User: The target is acyl carrier protein from Azospirillum.

Target sequence: MSRKEMVLGTVVCAIRAYLGNDSASLTGDTRLEEAFGIDSTEMVCIVVDLEKELGISLKGMKFSILQTPDDLVAAILDRMPTAVA

Starting antibody Fv: VH: QVQLVQSGAEVKKPGSSVKVSCKAFGGTVSKYSISWVRQAPGQGLEWMGRIIPKKGKTNYAQKFQGRVTLIADKSTNTAYMELSSLRSEDTAVYYCAGINIYTVGNLKLIWGQGTMVTVSS VL: DIQMTQSPSSLSASVGDRVTITCRASQGIGRELAWYQQKPEKAPKSLIYAASNLQSGVPSRFSGSGSGTDFTLTISSLQPEDFATYYCQQSYRTPYTFGGGTKVEIK

All structures and binding outcomes here are predictions, with no experimental measurements behind them.

The first trial is HC T103->G, numbering sequentially along each chain. This CDR-H3 threonine hydrogen-bonds to target R16 through its backbone. Which way does binding move?

Model: Upward: predicted binding improves, and this becomes the template. Glycine keeps the backbone bond and may let the loop settle more easily. LC E32 gains a hydrogen bond to target N21 and LC Y96 meets target D22, while HC K55 leaves target A17.

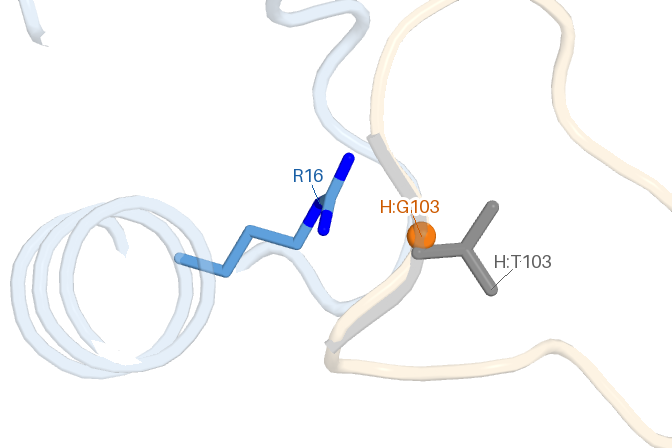
HC T103->G beside target R16, with the old side chain gray, the new one orange and target residues blue. These views use one predicted model apiece and draw its polar contacts as dashes; the discussion ignores those that don't recur across predictions.

User: Is HC S33->T with HC N100->L a downgrade? S33 in CDR-H1 hydrogen-bonds to target D22, and N100 in CDR-H3 grazes target R16.

Model: Yes, a large predicted downgrade. No reliable pose emerges, and either mutation could be responsible.

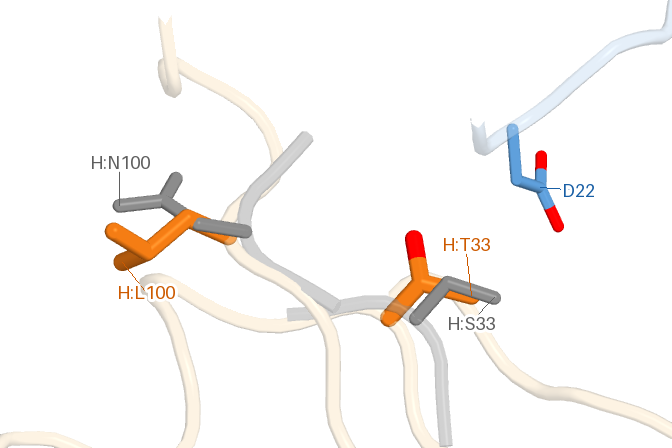
HC S33->T and HC N100->L near target D22.

User: LC E32 in CDR-L1 hydrogen-bonds to target N21. Does LC E32->L make a stronger binder?

Model: No, it is predicted to be far weaker. Leucine touches target A24 but cannot supply that bond. Neighboring contacts with target D22 and S23 also disappear, suggesting that glutamate helps position this target loop.

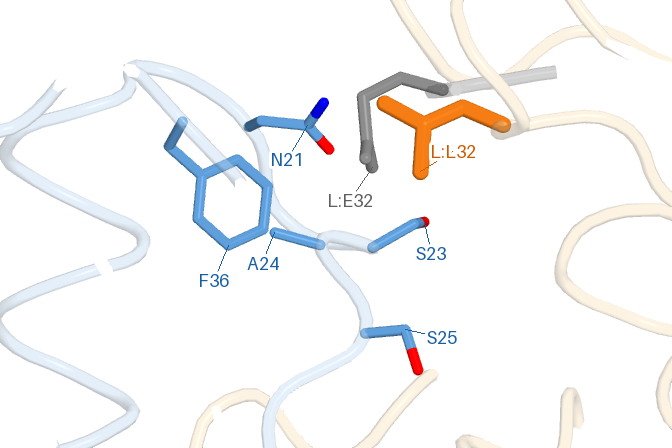
LC E32->L near target N21, S23 and A24.

User: HC L107 in CDR-H3 rests against target S23. Is HC L107->Y worth keeping?

Model: No, modelled binding declines. Tyrosine reaches target R16 and S23 through S25, hydrogen-bonding to R16 and the A24 backbone. These added contacts don't explain the decline.

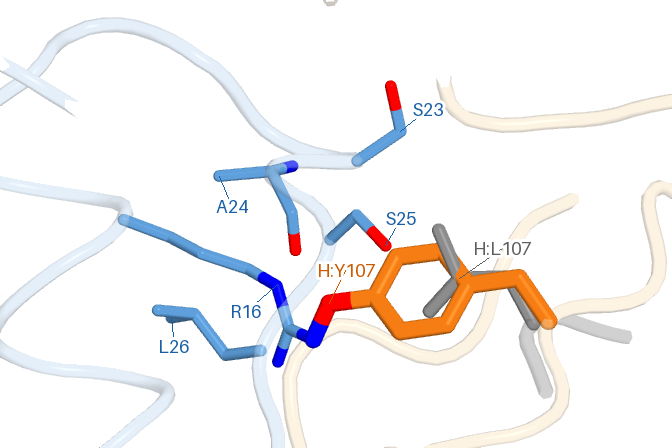
HC L107->Y beside target R16 and S23 through L26.

User: HC R50 in CDR-H2 forms a salt bridge with target D22. Which direction does HC R50->N take binding?

Model: Neither, by prediction, so the template stays. Asparagine hydrogen-bonds to D22, suggesting that a neutral partner suffices, although LC S91 loses its bond to target S23 and LC Y96 its packing against D22.

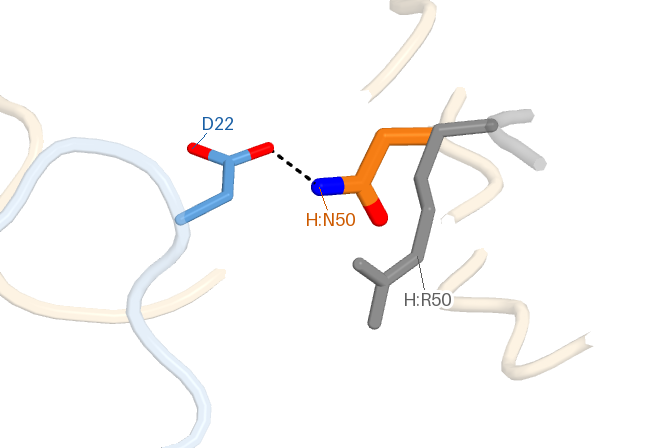
HC R50->N beside target D22.

User: Is HC L107->R with LC E32->L a step down? The original residues contact target S23 and N21, respectively.

Model: Yes, a steep predicted drop, without a dependable pose. LC E32->L is very damaging alone, so this says little about the arginine.

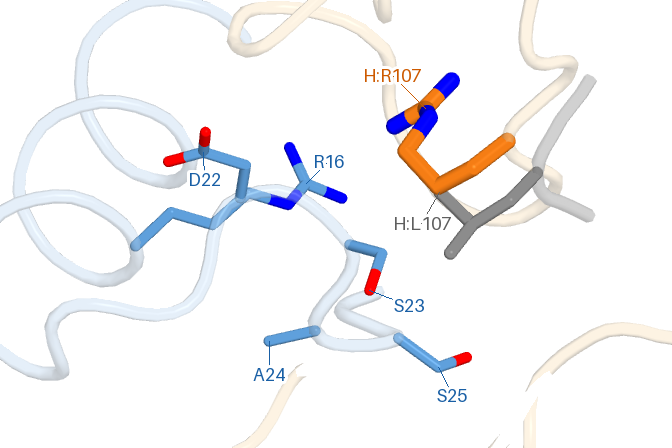
HC L107->R near target R16, S23 and A24.

User: LC Y96 in CDR-L3 hydrogen-bonds to target D22 and the G20 backbone. Does LC Y96->R bind more strongly?

Model: No, it is expected to bind about as well and isn't adopted. Arginine makes a salt bridge with D22 but gives up the G20 bond, perhaps an even trade. New contacts from HC K55 to target C13 and D49, and from HC K57 to target A17, bring no net benefit.

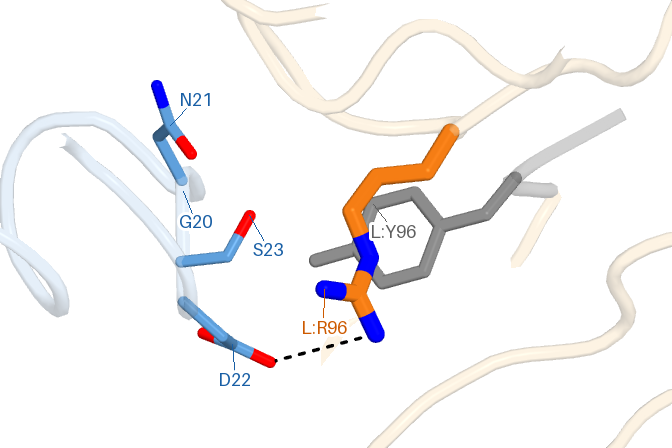
LC Y96->R beside target G20 through S23.

User: Would HC S33->R be worth adopting, replacing the serine that bonds to target D22?

Model: No, predicted binding falls sharply, and no convincing pose forms. The charge complements aspartate, but arginine is probably too large for this spot.

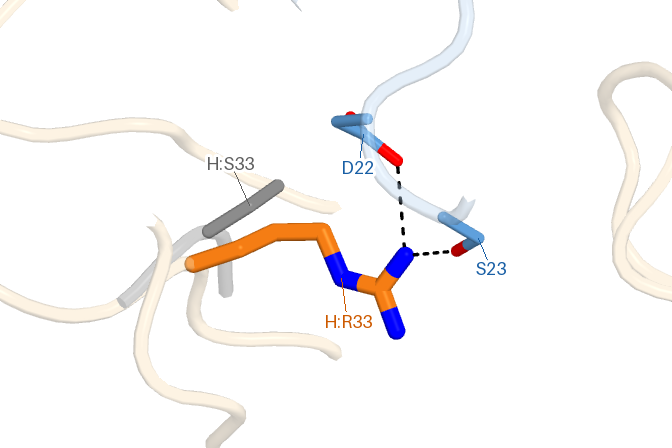
HC S33->R near target D22 and S23.

User: HC R50 pairs with target D22, and HC Y102 in CDR-H3 lies against target helix residues G9, T10 and C13. Where do HC R50->K and HC Y102->D together send binding?

Model: Far downward in the prediction. With no trustworthy pose, the effects of shortening the basic side chain and replacing the ring cannot be separated.

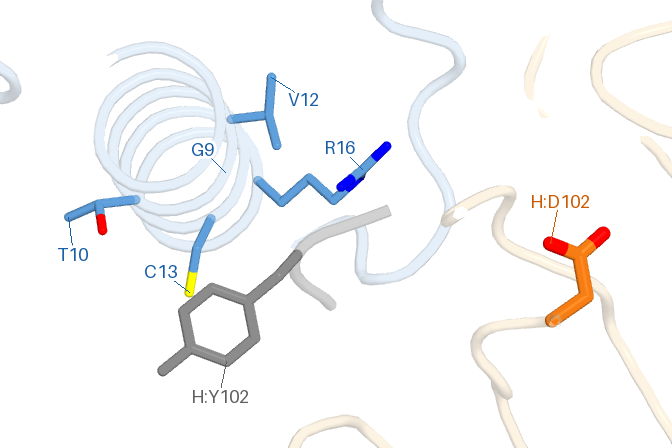
HC Y102->D, overlaid on the earlier design's pose, near target G9, T10 and C13.

User: Is HC I52->K with HC Y102->S a downgrade? I52 in CDR-H2 only brushes target D22, while Y102 covers that helix patch.

Model: Yes, a predicted downgrade. Lysine forms a salt bridge with D22, which HC I101 now touches too, while serine retains only target G9. Lost helix coverage or crowding around D22 might contribute, but neither is isolated.

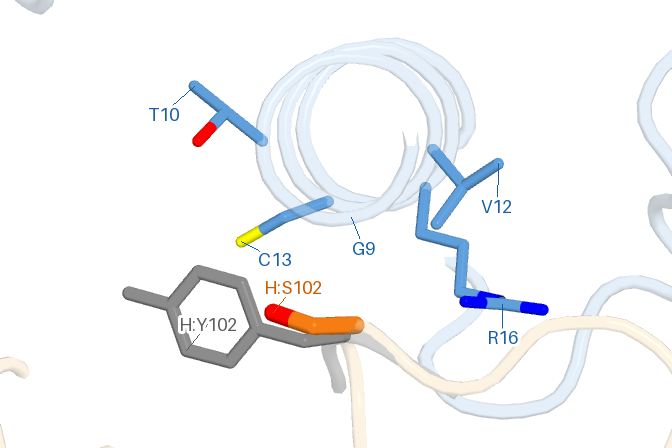
HC Y102->S near target G9, T10 and C13.

User: LC E32 hydrogen-bonds to target N21, and LC S91 in CDR-L3 to target S23. Does LC E32->G with LC S91->L bind more tightly?

Model: No, modelled binding is much weaker, and the pose is uncertain. Neither replacement side chain can hydrogen-bond, which plausibly loosens the hold on the target loop.

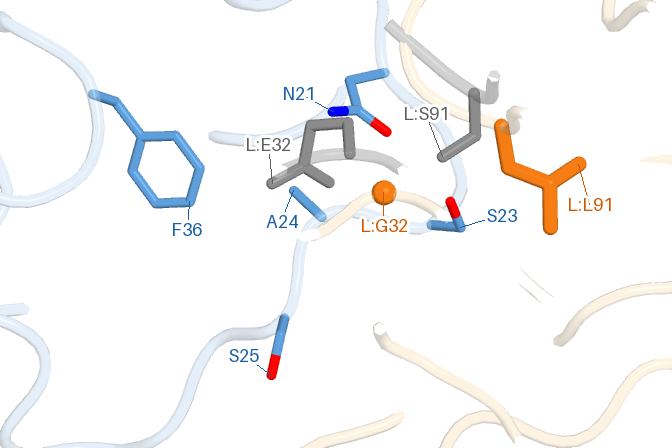
LC E32->G and LC S91->L near target N21 and S23.

User: HC G105 in CDR-H3 bonds backbone to backbone with target L26, and LC E32 holds target N21. Are HC G105->D and LC E32->Y worth keeping together?

Model: No, predicted binding declines steeply, with no credible pose. Aspartate may disturb the backbone pairing, though losing the glutamate could be enough.

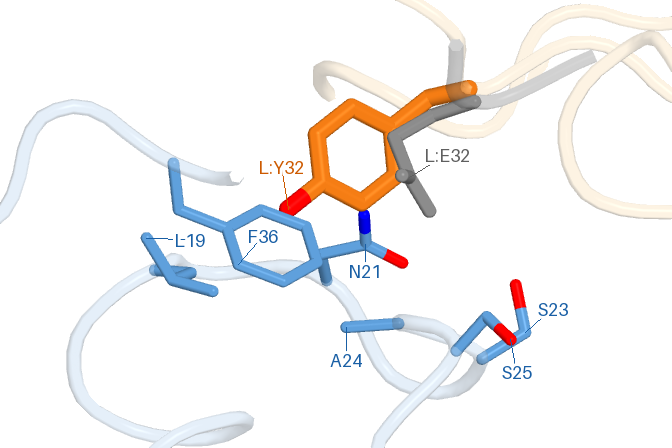
LC E32->Y, overlaid on the earlier design's pose, near target N21, S23 and F36.

User: HC I99 in CDR-H3 nestles against target D22 and S23. How does HC I99->Q shift binding?

Model: It is predicted to deteriorate greatly. Glutamine hydrogen-bonds to S23 but leaves D22, and LC S91 loses its own bond to S23. Branched, nonpolar packing seems to suit this position better than another polar partner.

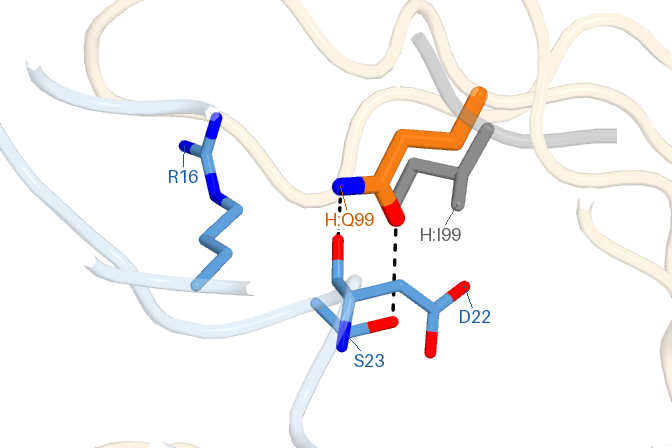
HC I99->Q beside target R16, D22 and S23.

User: Is HC Y102->E with LC G30->R a downgrade? Y102 covers target G9, T10 and C13, while G30 in CDR-L1 has no consistent target contact.

Model: No, it is a large predicted upgrade and becomes the template. Glutamate touches only G9, and arginine reaches target F36, where it can lie against the aromatic ring. HC K55 gains a salt bridge to target D49, HC K57 bonds to the target A17 backbone, and HC I101 settles against target R16, while HC V104 leaves target V12. The wider reach may help, but neither mutation can be credited alone.

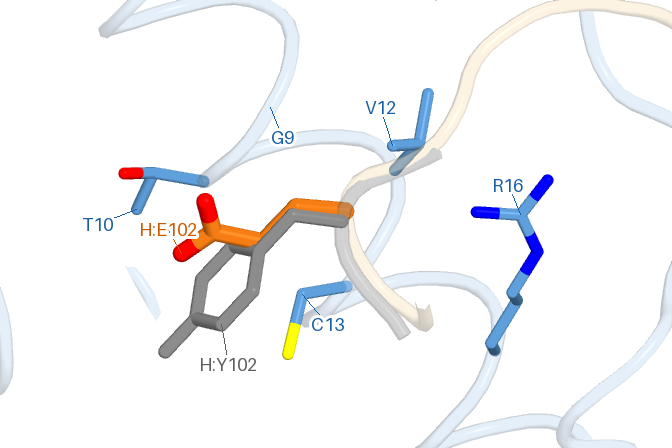
HC Y102->E near target G9, T10 and C13.

User: HC S33 still hydrogen-bonds to target D22. Does HC S33->D give a stronger binder?

Model: No, a far weaker one by prediction, with no settled pose. The two carboxylates probably repel. Together with the threonine and arginine variants, this suggests a site suited to a small, neutral residue.

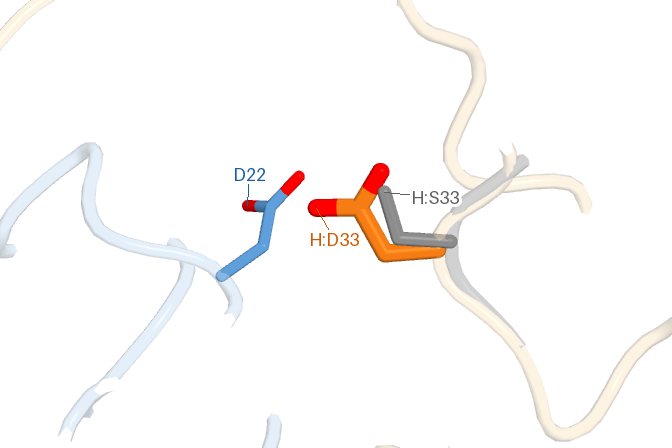
HC S33->D, overlaid on the earlier design's pose, beside target D22.

User: HC K57 in CDR-H2 bonds to the target A17 backbone, and HC L107 touches target R16 and S23. Should HC K57->V with HC L107->W be kept?

Model: No, computed binding drops heavily, and the pose is unreliable. Valine cannot make lysine's side-chain bond and tryptophan may be too bulky, but their separate effects are unknown.

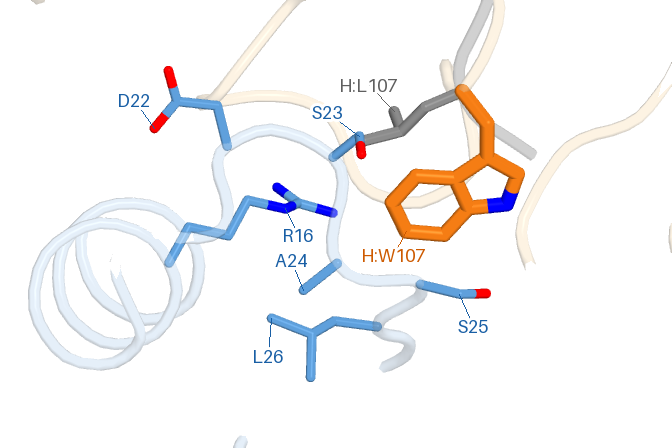
HC L107->W, overlaid on the earlier design's pose, near target R16 and S23.

User: HC K55 in CDR-H2 touches target C13 and forms salt bridges with target D49 and E53. Which way does HC K55->A move binding?

Model: Downward: predicted binding deteriorates. Alanine makes no lasting target contact, although HC V104 regains target V12. Losing the charge pairing with this acidic patch is the likely cause.

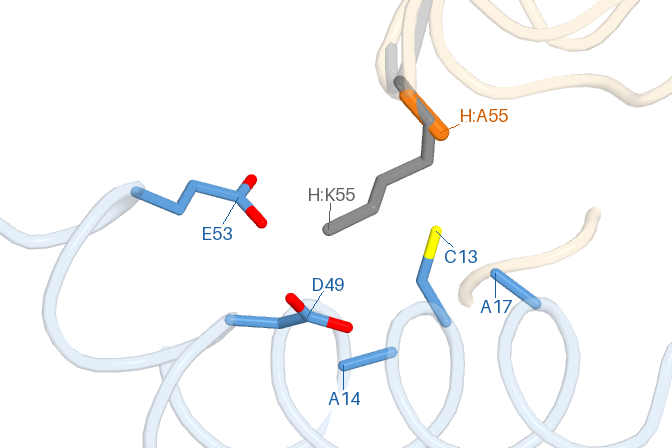
HC K55->A near target C13, D49 and E53.

User: Which design is best overall?

Model: The template carrying HC T103->G, HC Y102->E and LC G30->R. It has a confidently modelled interface and is predicted to bind far better than the starting antibody.

Final sequence: VH: QVQLVQSGAEVKKPGSSVKVSCKAFGGTVSKYSISWVRQAPGQGLEWMGRIIPKKGKTNYAQKFQGRVTLIADKSTNTAYMELSSLRSEDTAVYYCAGINIEGVGNLKLIWGQGTMVTVSS VL: DIQMTQSPSSLSASVGDRVTITCRASQGIRRELAWYQQKPEKAPKSLIYAASNLQSGVPSRFSGSGSGTDFTLTISSLQPEDFATYYCQQSYRTPYTFGGGTKVEIK

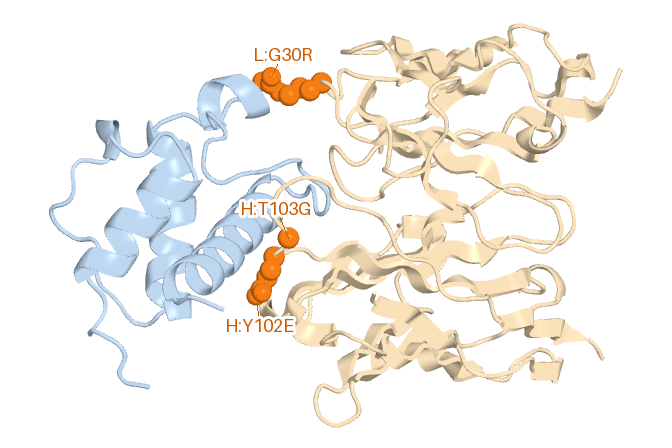
The final complex, with the target pale blue, the binder pale orange and side chains that differ from the start as orange spheres.

User: What does this target want from a binder?

Model: The predictions favor a close fit around the target loop from G20 to S23: small, neutral serine at HC 33, nonpolar isoleucine at HC 99, and glutamate at LC 32 to hold target N21, with LC S91 bonding alongside. HC 50 and LC 96 are more forgiving, each accepting another polar partner for target D22.

They also favor glycine at HC 103, whose backbone binds target R16, leucine at HC 107, and lysine at HC 55 facing target D49 and E53. HC E102 and LC R30 are supported as a pair. HC G105 and HC K57 bond to the target backbone, though neither is tested alone.

Avoid bulk or charge at HC 33, a nonpolar residue at LC 32, glutamine at HC 99 and aromatic rings at HC 107. Extra hydrogen bonds or salt bridges do not by themselves improve predicted binding.